# Side-chain changes in a nanobody against an eL8-family protein

The target is a ribosomal protein eL8/eL30/eS12/Gadd45 domain-containing protein.

Target sequence: MNLLGLATRARKTVSGTELVIGEIKKGKLKCIIIASDLAENSHKEVLAALNDRPIPVVDAFSADEISQAVGKRRKVLALTDQGFAKALLAKIKEGV

Starting nanobody, numbered sequentially along the chain: EVQLLESGGGEVQPGGSLRLSCAASGSTLSRYYTSWYRQAPGKQREWVSTINRGGTTVWAESVKGRFTISRDNAKNTLYLQMSSLRAEDTAVYYCARADTRGGIIIGGPEYWGQGTLVTVKP

All structures and binding outcomes here are computed predictions, and none is an experimental measurement.

1. Does D99Q give the target a stronger partner than the starting design? No, a weaker one is predicted, so the starting design remains the incumbent, the best design so far. Asp99, in the binder's CDR3 loop, only grazes target Lys93, and the glutamine candidate has no reliably modelled pose. Opposite charges attract even without close contact, so neutralizing the aspartate may remove a useful pull on that lysine.

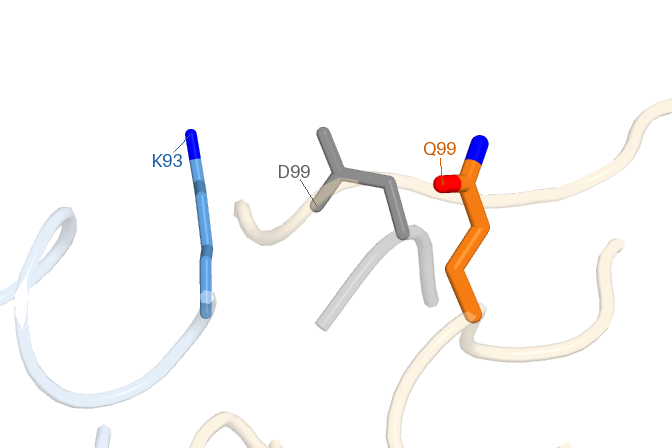
D99Q is shown beside target Lys93, with the old side chain gray, the new one orange and the target residue blue. Here and below, any dashes link polar atoms that lie close in one sampled model; the text counts only contacts that most of the models share.

2. Up, down or flat: how does R101G affect predicted binding? Down. In the incumbent, CDR3 Arg101 rests against Val96, the target's last residue. With glycine, the binder's placement becomes uncertain. The mutation removes the long side chain available for packing and also makes the loop more flexible, and either change could contribute.

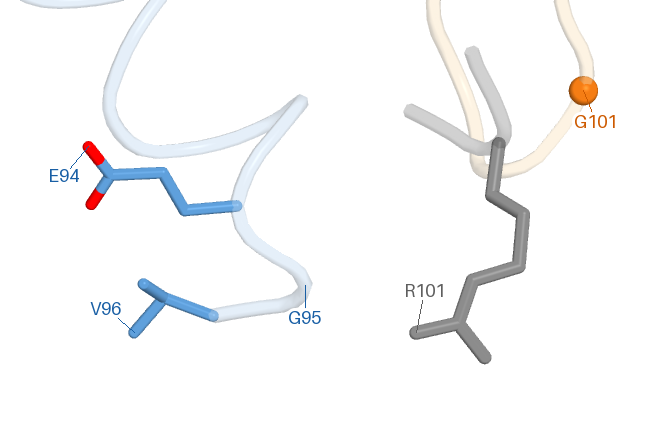
R101G is shown with target Glu94, Gly95 and Val96.

3. Does I106V strengthen the binder's hold on the target? No, modelled binding gets weaker. CDR3 Ile106 lightly brushes the target's Leu50, Arg53 and Pro54, while the valine candidate yields no dependable pose. Valine keeps the branching but is one carbon shorter. Reach may matter here, although such faint contacts do not fully explain the loss.

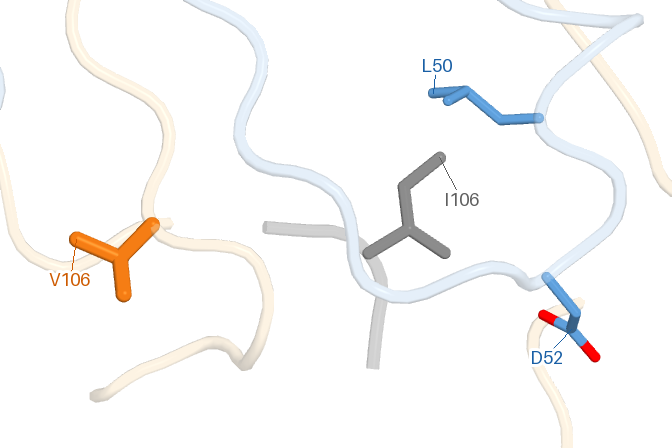
I106V is laid onto the earlier design's pose, near target Leu50 and Asp52.

4. What is the verdict on Y33N? Unfavorable, with weaker binding predicted. Tyr33 in CDR1 both hydrogen-bonds to target Asp59 and lies against it. The asparagine candidate cannot be placed with confidence. Asparagine can donate a hydrogen bond too, but it probably lacks the length and the broad ring needed to do tyrosine's job.

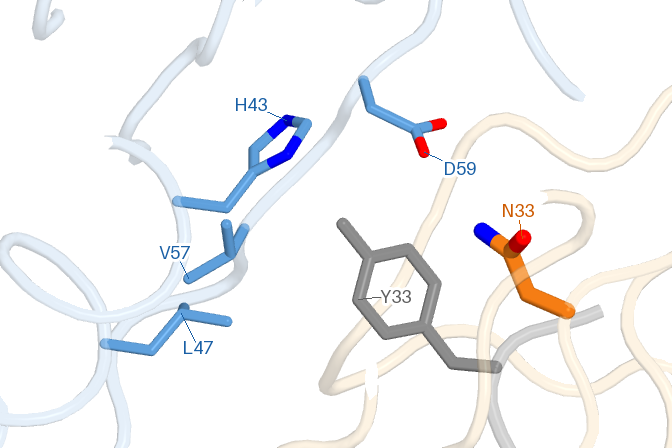
Y33N is shown among target His43, Leu47, Val57 and Asp59.

5. Is the I105L candidate likely to gain or lose affinity? It is expected to lose affinity. CDR3 Ile105 sits against target Pro56, and with leucine no convincing bound arrangement emerges. The two side chains are equal in size and similarly hydrophobic, which points to shape. Isoleucine branches at the beta carbon, next to the backbone, and that may suit both the local fit and an extended loop conformation.

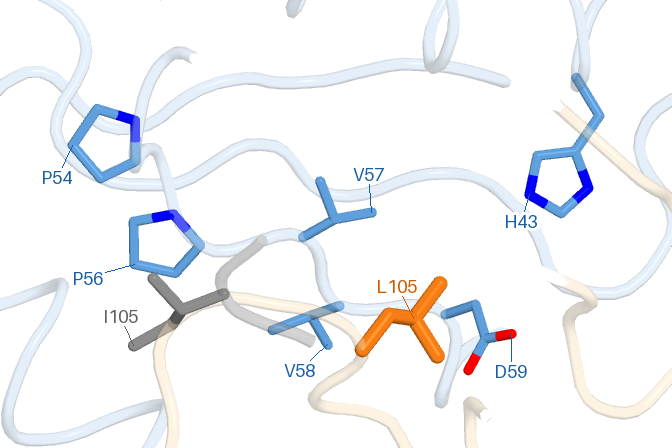
I105L is overlaid on the earlier design's pose, with target His43, Pro54, Pro56, Val57, Val58 and Asp59.

6. Does N52S give the target a stronger partner than the incumbent? Yes, a stronger one is predicted, and the mutation is carried forward. CDR2 Asn52 hydrogen-bonds to target His43, whereas Ser52 hardly reaches it. Elsewhere, binder Thr57 gains backbone and side-chain hydrogen bonds to target Lys44, and binder Val58 meets target Ala48. The smaller residue may let CDR2 settle better along this helix, repaying the loss of its own bond.

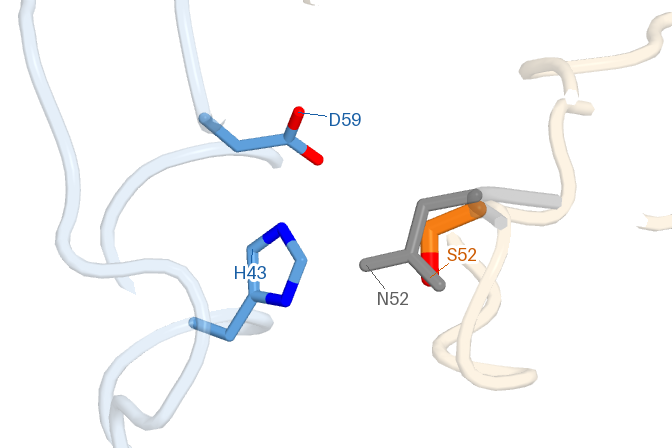
N52S is shown with target His43 and Asp59.

7. Does R53G send predicted binding up, send it down or leave it flat? Down, by a large margin. The binder's Arg53, in CDR2, forms a salt bridge with target Asp59 and a hydrogen bond to that residue's backbone. Glycine has no side chain to supply either, and the candidate lacks a trustworthy pose. This charge pair appears to be a major anchor.

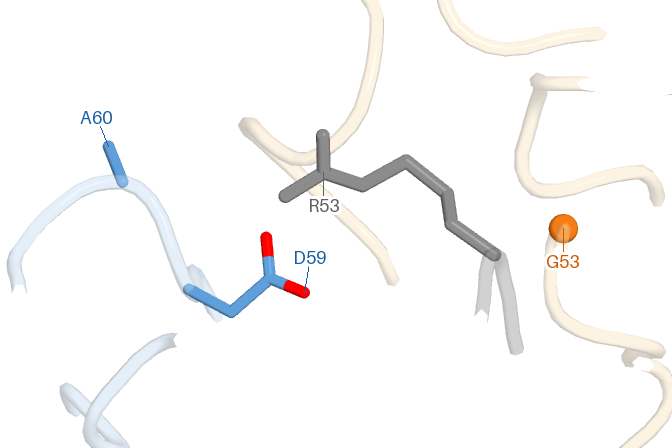
The binder's R53G mutation is shown beside target Asp59 and Ala60.

8. Does G102A tighten the binder's grip? No, computed binding gets far weaker. CDR3 Gly102 makes a backbone-to-backbone hydrogen bond with target Asp59, and with alanine the complex is poorly defined. Alanine has the same backbone bonding groups, so the likely difficulty is its methyl group, which may crowd the target or disfavor a bend that glycine adopts easily.

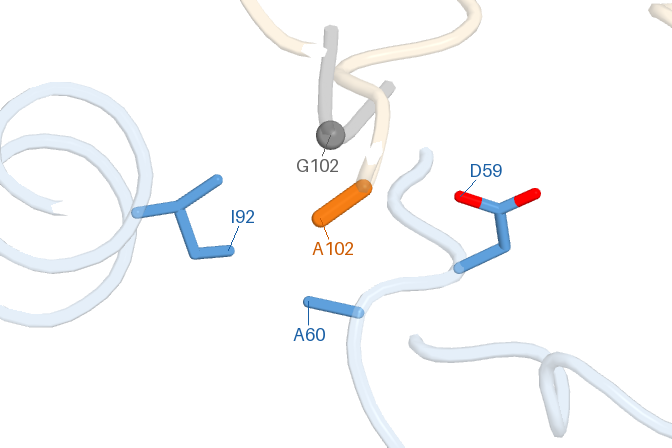
G102A is shown with target Asp59, Ala60 and Ile92.

9. What is the verdict on Y33V? Unfavorable: predicted binding weakens. In the Ser52 incumbent, binder Tyr33 hydrogen-bonds to target His43 as well as Asp59, and still leans on the latter. The valine candidate has no reliable placement. Since neither a small polar residue nor a small hydrophobic one substitutes, the position seems to need a hydroxyl held out on a long, rigid ring.

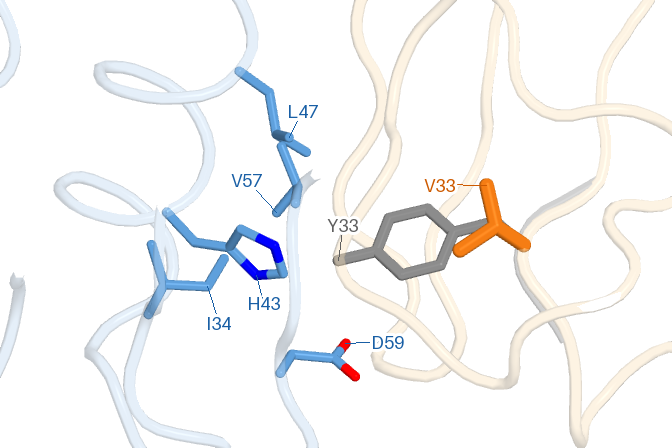
Y33V is laid onto the earlier design's pose, among target Ile34, His43, Leu47, Val57 and Asp59.

10. Should T56Y be expected to gain or lose affinity? A loss is predicted. CDR2 Thr56 hydrogen-bonds to target His43 and nestles against both it and target Lys44. With tyrosine, the binding geometry is uncertain. Tyrosine retains a hydroxyl, but its ring is probably too bulky for a position so close to the target helix.

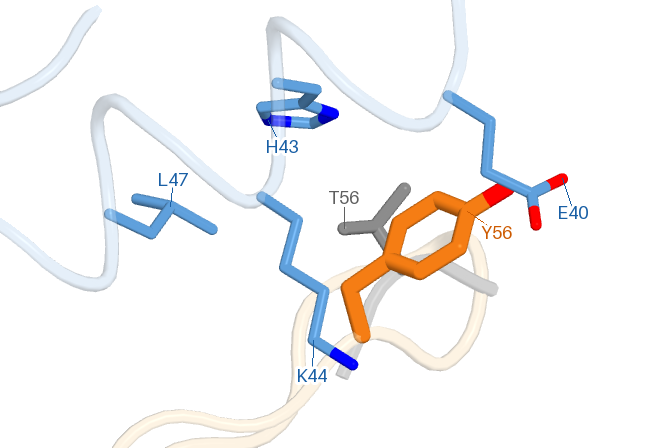
T56Y is shown with target Glu40, His43, Lys44 and Leu47.

11. Does I105W make a stronger partner than the incumbent? No, it is modelled as a weaker one. Binder Ile105 lies against target Pro54 and Pro56. Trp105 instead meets target Leu47 and makes a backbone-to-backbone hydrogen bond with target Val57. Binder Tyr33 also gains contact with that leucine, but binder Thr57 loses its hydrogen bonds to target Lys44. The large ring seems to rearrange the interface at a cost that its new contacts do not cover.

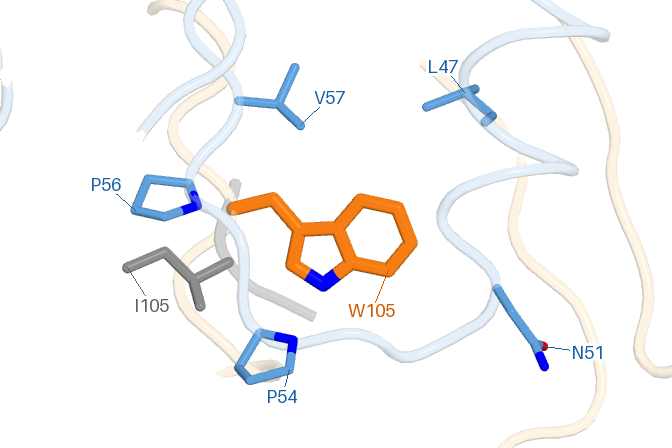
I105W is shown among target Leu47, Asn51, Pro54, Pro56 and Val57.

12. Up, down or flat: where does R53Y take computed binding? Sharply down. The mutation removes the binder arginine that pairs with the charge of target Asp59 and bonds to its backbone, and no credible pose results. A large neutral side chain fares badly here, as glycine does, suggesting that positive charge and hydrogen-bond geometry matter more than filling space.

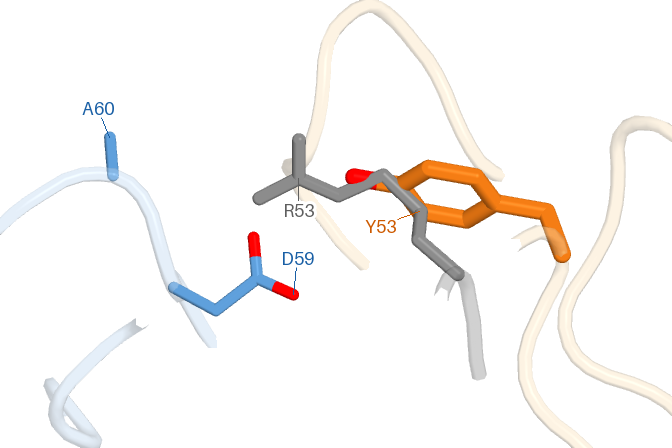
The binder's R53Y mutation is shown beside target Asp59 and Ala60.

13. Does I106H strengthen the hold on the target? No, predicted binding gets weaker. In this incumbent, binder Ile106 only skims target Asp52 and Pro54, and the histidine candidate cannot be positioned reliably. Together with the valine result, this suggests a preference for isoleucine's size and nonpolar shape, though the sparse contacts leave the cause open.

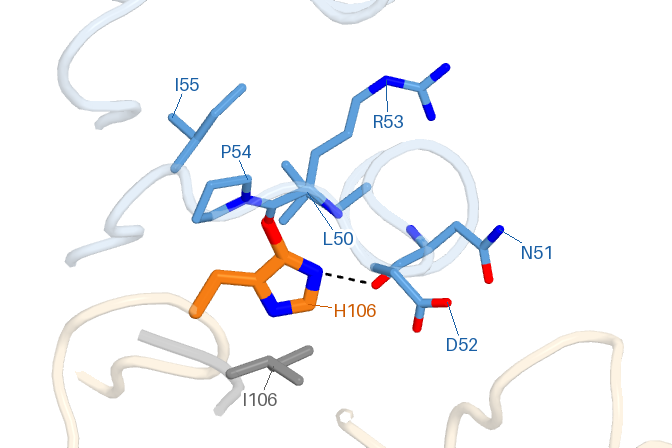
I106H is shown with the target's Leu50, Asn51, Asp52, Arg53, Pro54 and Ile55.

14. What is the verdict on I104W? Favorable: predicted binding improves, and N52S/I104W becomes the incumbent. CDR3 Ile104 contributes a backbone-to-backbone hydrogen bond with target Val57. Trp104 keeps that bond and adds packing against target Leu50 and Val57. Binder Thr100 also gains contact with target Lys93, while binder Val58 leaves target Ala48. The broad indole ring probably helps by covering hydrophobic surface that isoleucine leaves unused.

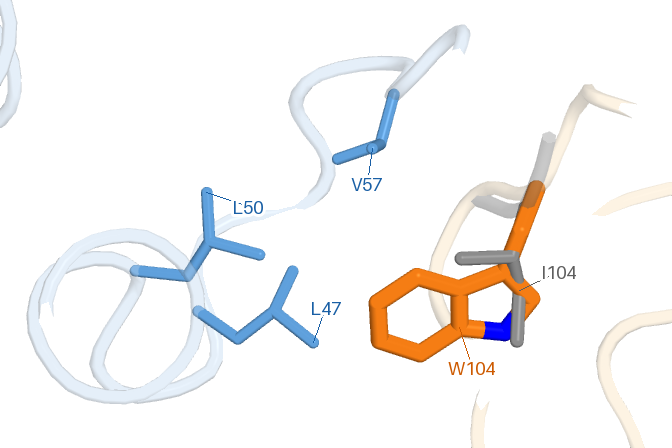
I104W is shown with target Leu47, Leu50 and Val57.

15. With Trp104 now beside it, is I105L likely to gain or lose affinity? It is predicted to lose a great deal. Binder Ile105 now fits along target Pro54, Ile55 and Pro56, and leucine again leaves the pose unresolved. The penalty is larger than in the starting design, perhaps because a more closely fitted CDR3 depends more on isoleucine's particular shape.

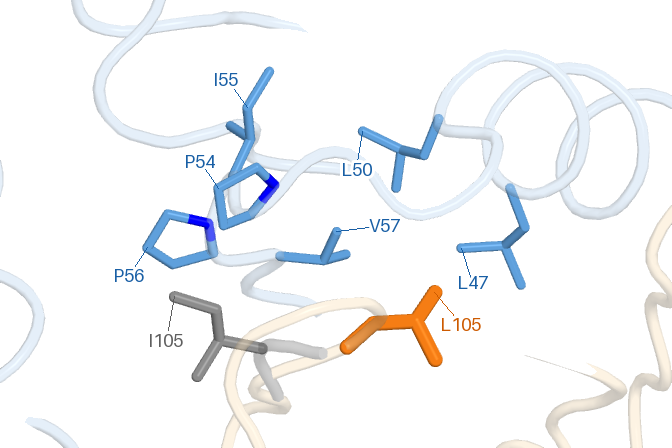
I105L is shown among target Leu47, Leu50, Pro54, Ile55, Pro56 and Val57.

16. Does W104F offer the target a stronger partner than the incumbent? No, a weaker one is expected, so the binder keeps Trp104. Phenylalanine preserves both the backbone bond and the packing with target Val57, but touches target Leu47 in place of Leu50. An aromatic ring alone seems insufficient. Of the three residues tried here, only tryptophan reaches target Leu50, which may account for its advantage.

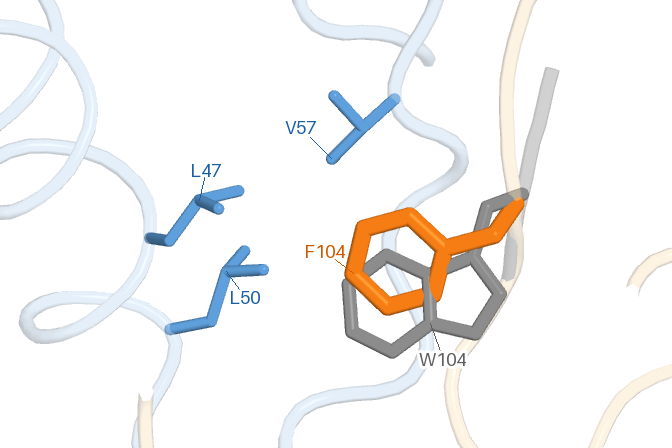
W104F is shown with target Leu47, Leu50 and Val57.

17. Is modelled binding up, down or flat with T56V? About flat, and the incumbent keeps Thr56. That threonine hydrogen-bonds to target His43 and contacts target His43, Lys44 and Leu47. Valine gives up the bond and rests against target Glu40, His43 and Lys44. The two side chains have nearly the same shape, so this result and the loss with tyrosine suggest that compactness matters more than the hydroxyl.

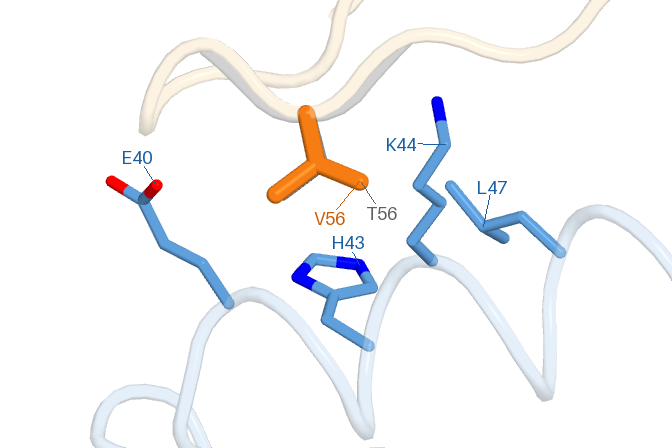
T56V is shown with target Glu40, His43, Lys44 and Leu47.

18. Does G103V strengthen the binder's hold? Yes, predicted binding strengthens, and the mutation is kept. CDR3 Gly103 makes only glancing contact with the target's Val57, Val58 and Ile92. Val103 presses against Leu89 and Ile92 on a target helix, and binder Trp104 adds contact with target Leu47. Valine plausibly fills a hydrophobic gap and may also steady the loop. The contrast with binder Gly102 shows how differently adjacent glycines can respond to a side chain.

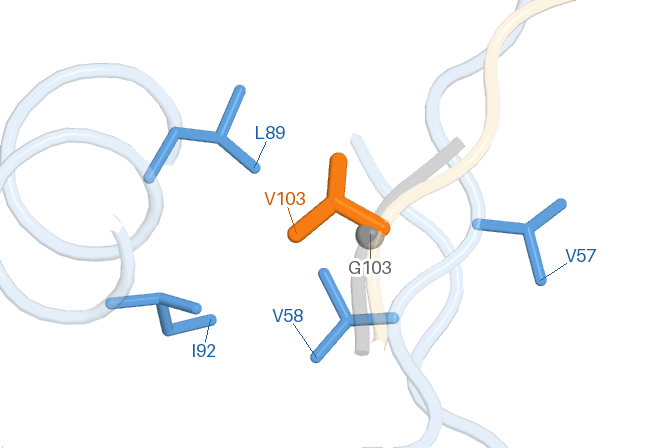
G103V is shown with the target's Val57, Val58, Leu89 and Ile92.

The best design in the series is N52S/G103V/I104W. It is predicted to bind far better than the starting nanobody, and its interface is modelled with confidence.

Final sequence: EVQLLESGGGEVQPGGSLRLSCAASGSTLSRYYTSWYRQAPGKQREWVSTISRGGTTVWAESVKGRFTISRDNAKNTLYLQMSSLRAEDTAVYYCARADTRGVWIIGGPEYWGQGTLVTVKP

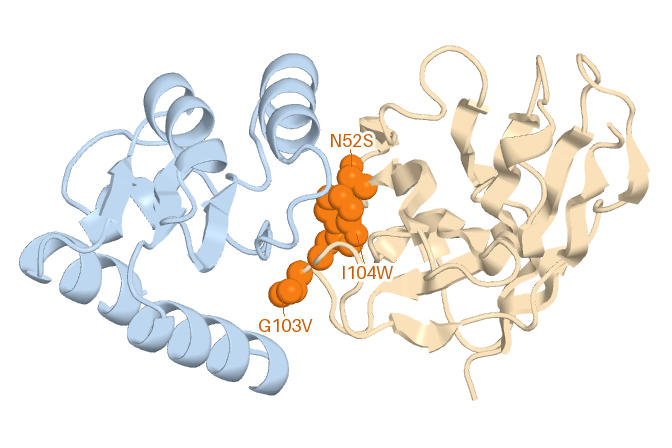
The whole final complex is shown with the target pale blue, the binder pale orange and the side chains that differ from the start as orange spheres.

The predictions favor a binder that surrounds target Asp59 with complementary partners: Arg53 for the salt bridge, Tyr33 for packing and hydrogen bonds that extend to target His43, and Gly102 for a close backbone approach. They also favor hydrophobic CDR3 side chains of specific shapes. Binder Val103 covers target Leu89 and Ile92, binder Trp104 spans target Leu47, Leu50 and Val57 while bonding to the valine's backbone, and binder Ile105 fits against target Pro54 and Pro56.

Along the target helix bearing His43 and Lys44, the models prefer compact CDR2 residues: serine at 52 and threonine or valine at 56, with binder Thr57 bonding to the lysine. They also favor retaining the binder's Asp99, Arg101 and Ile106, despite their modest contacts. The binder changes to avoid, on these predictions, are replacing Arg53, giving Gly102 a side chain, shrinking Tyr33 or Trp104, and placing a bulky ring at 56 or 105. At 105, even the seemingly conservative move from isoleucine to leucine is disfavored.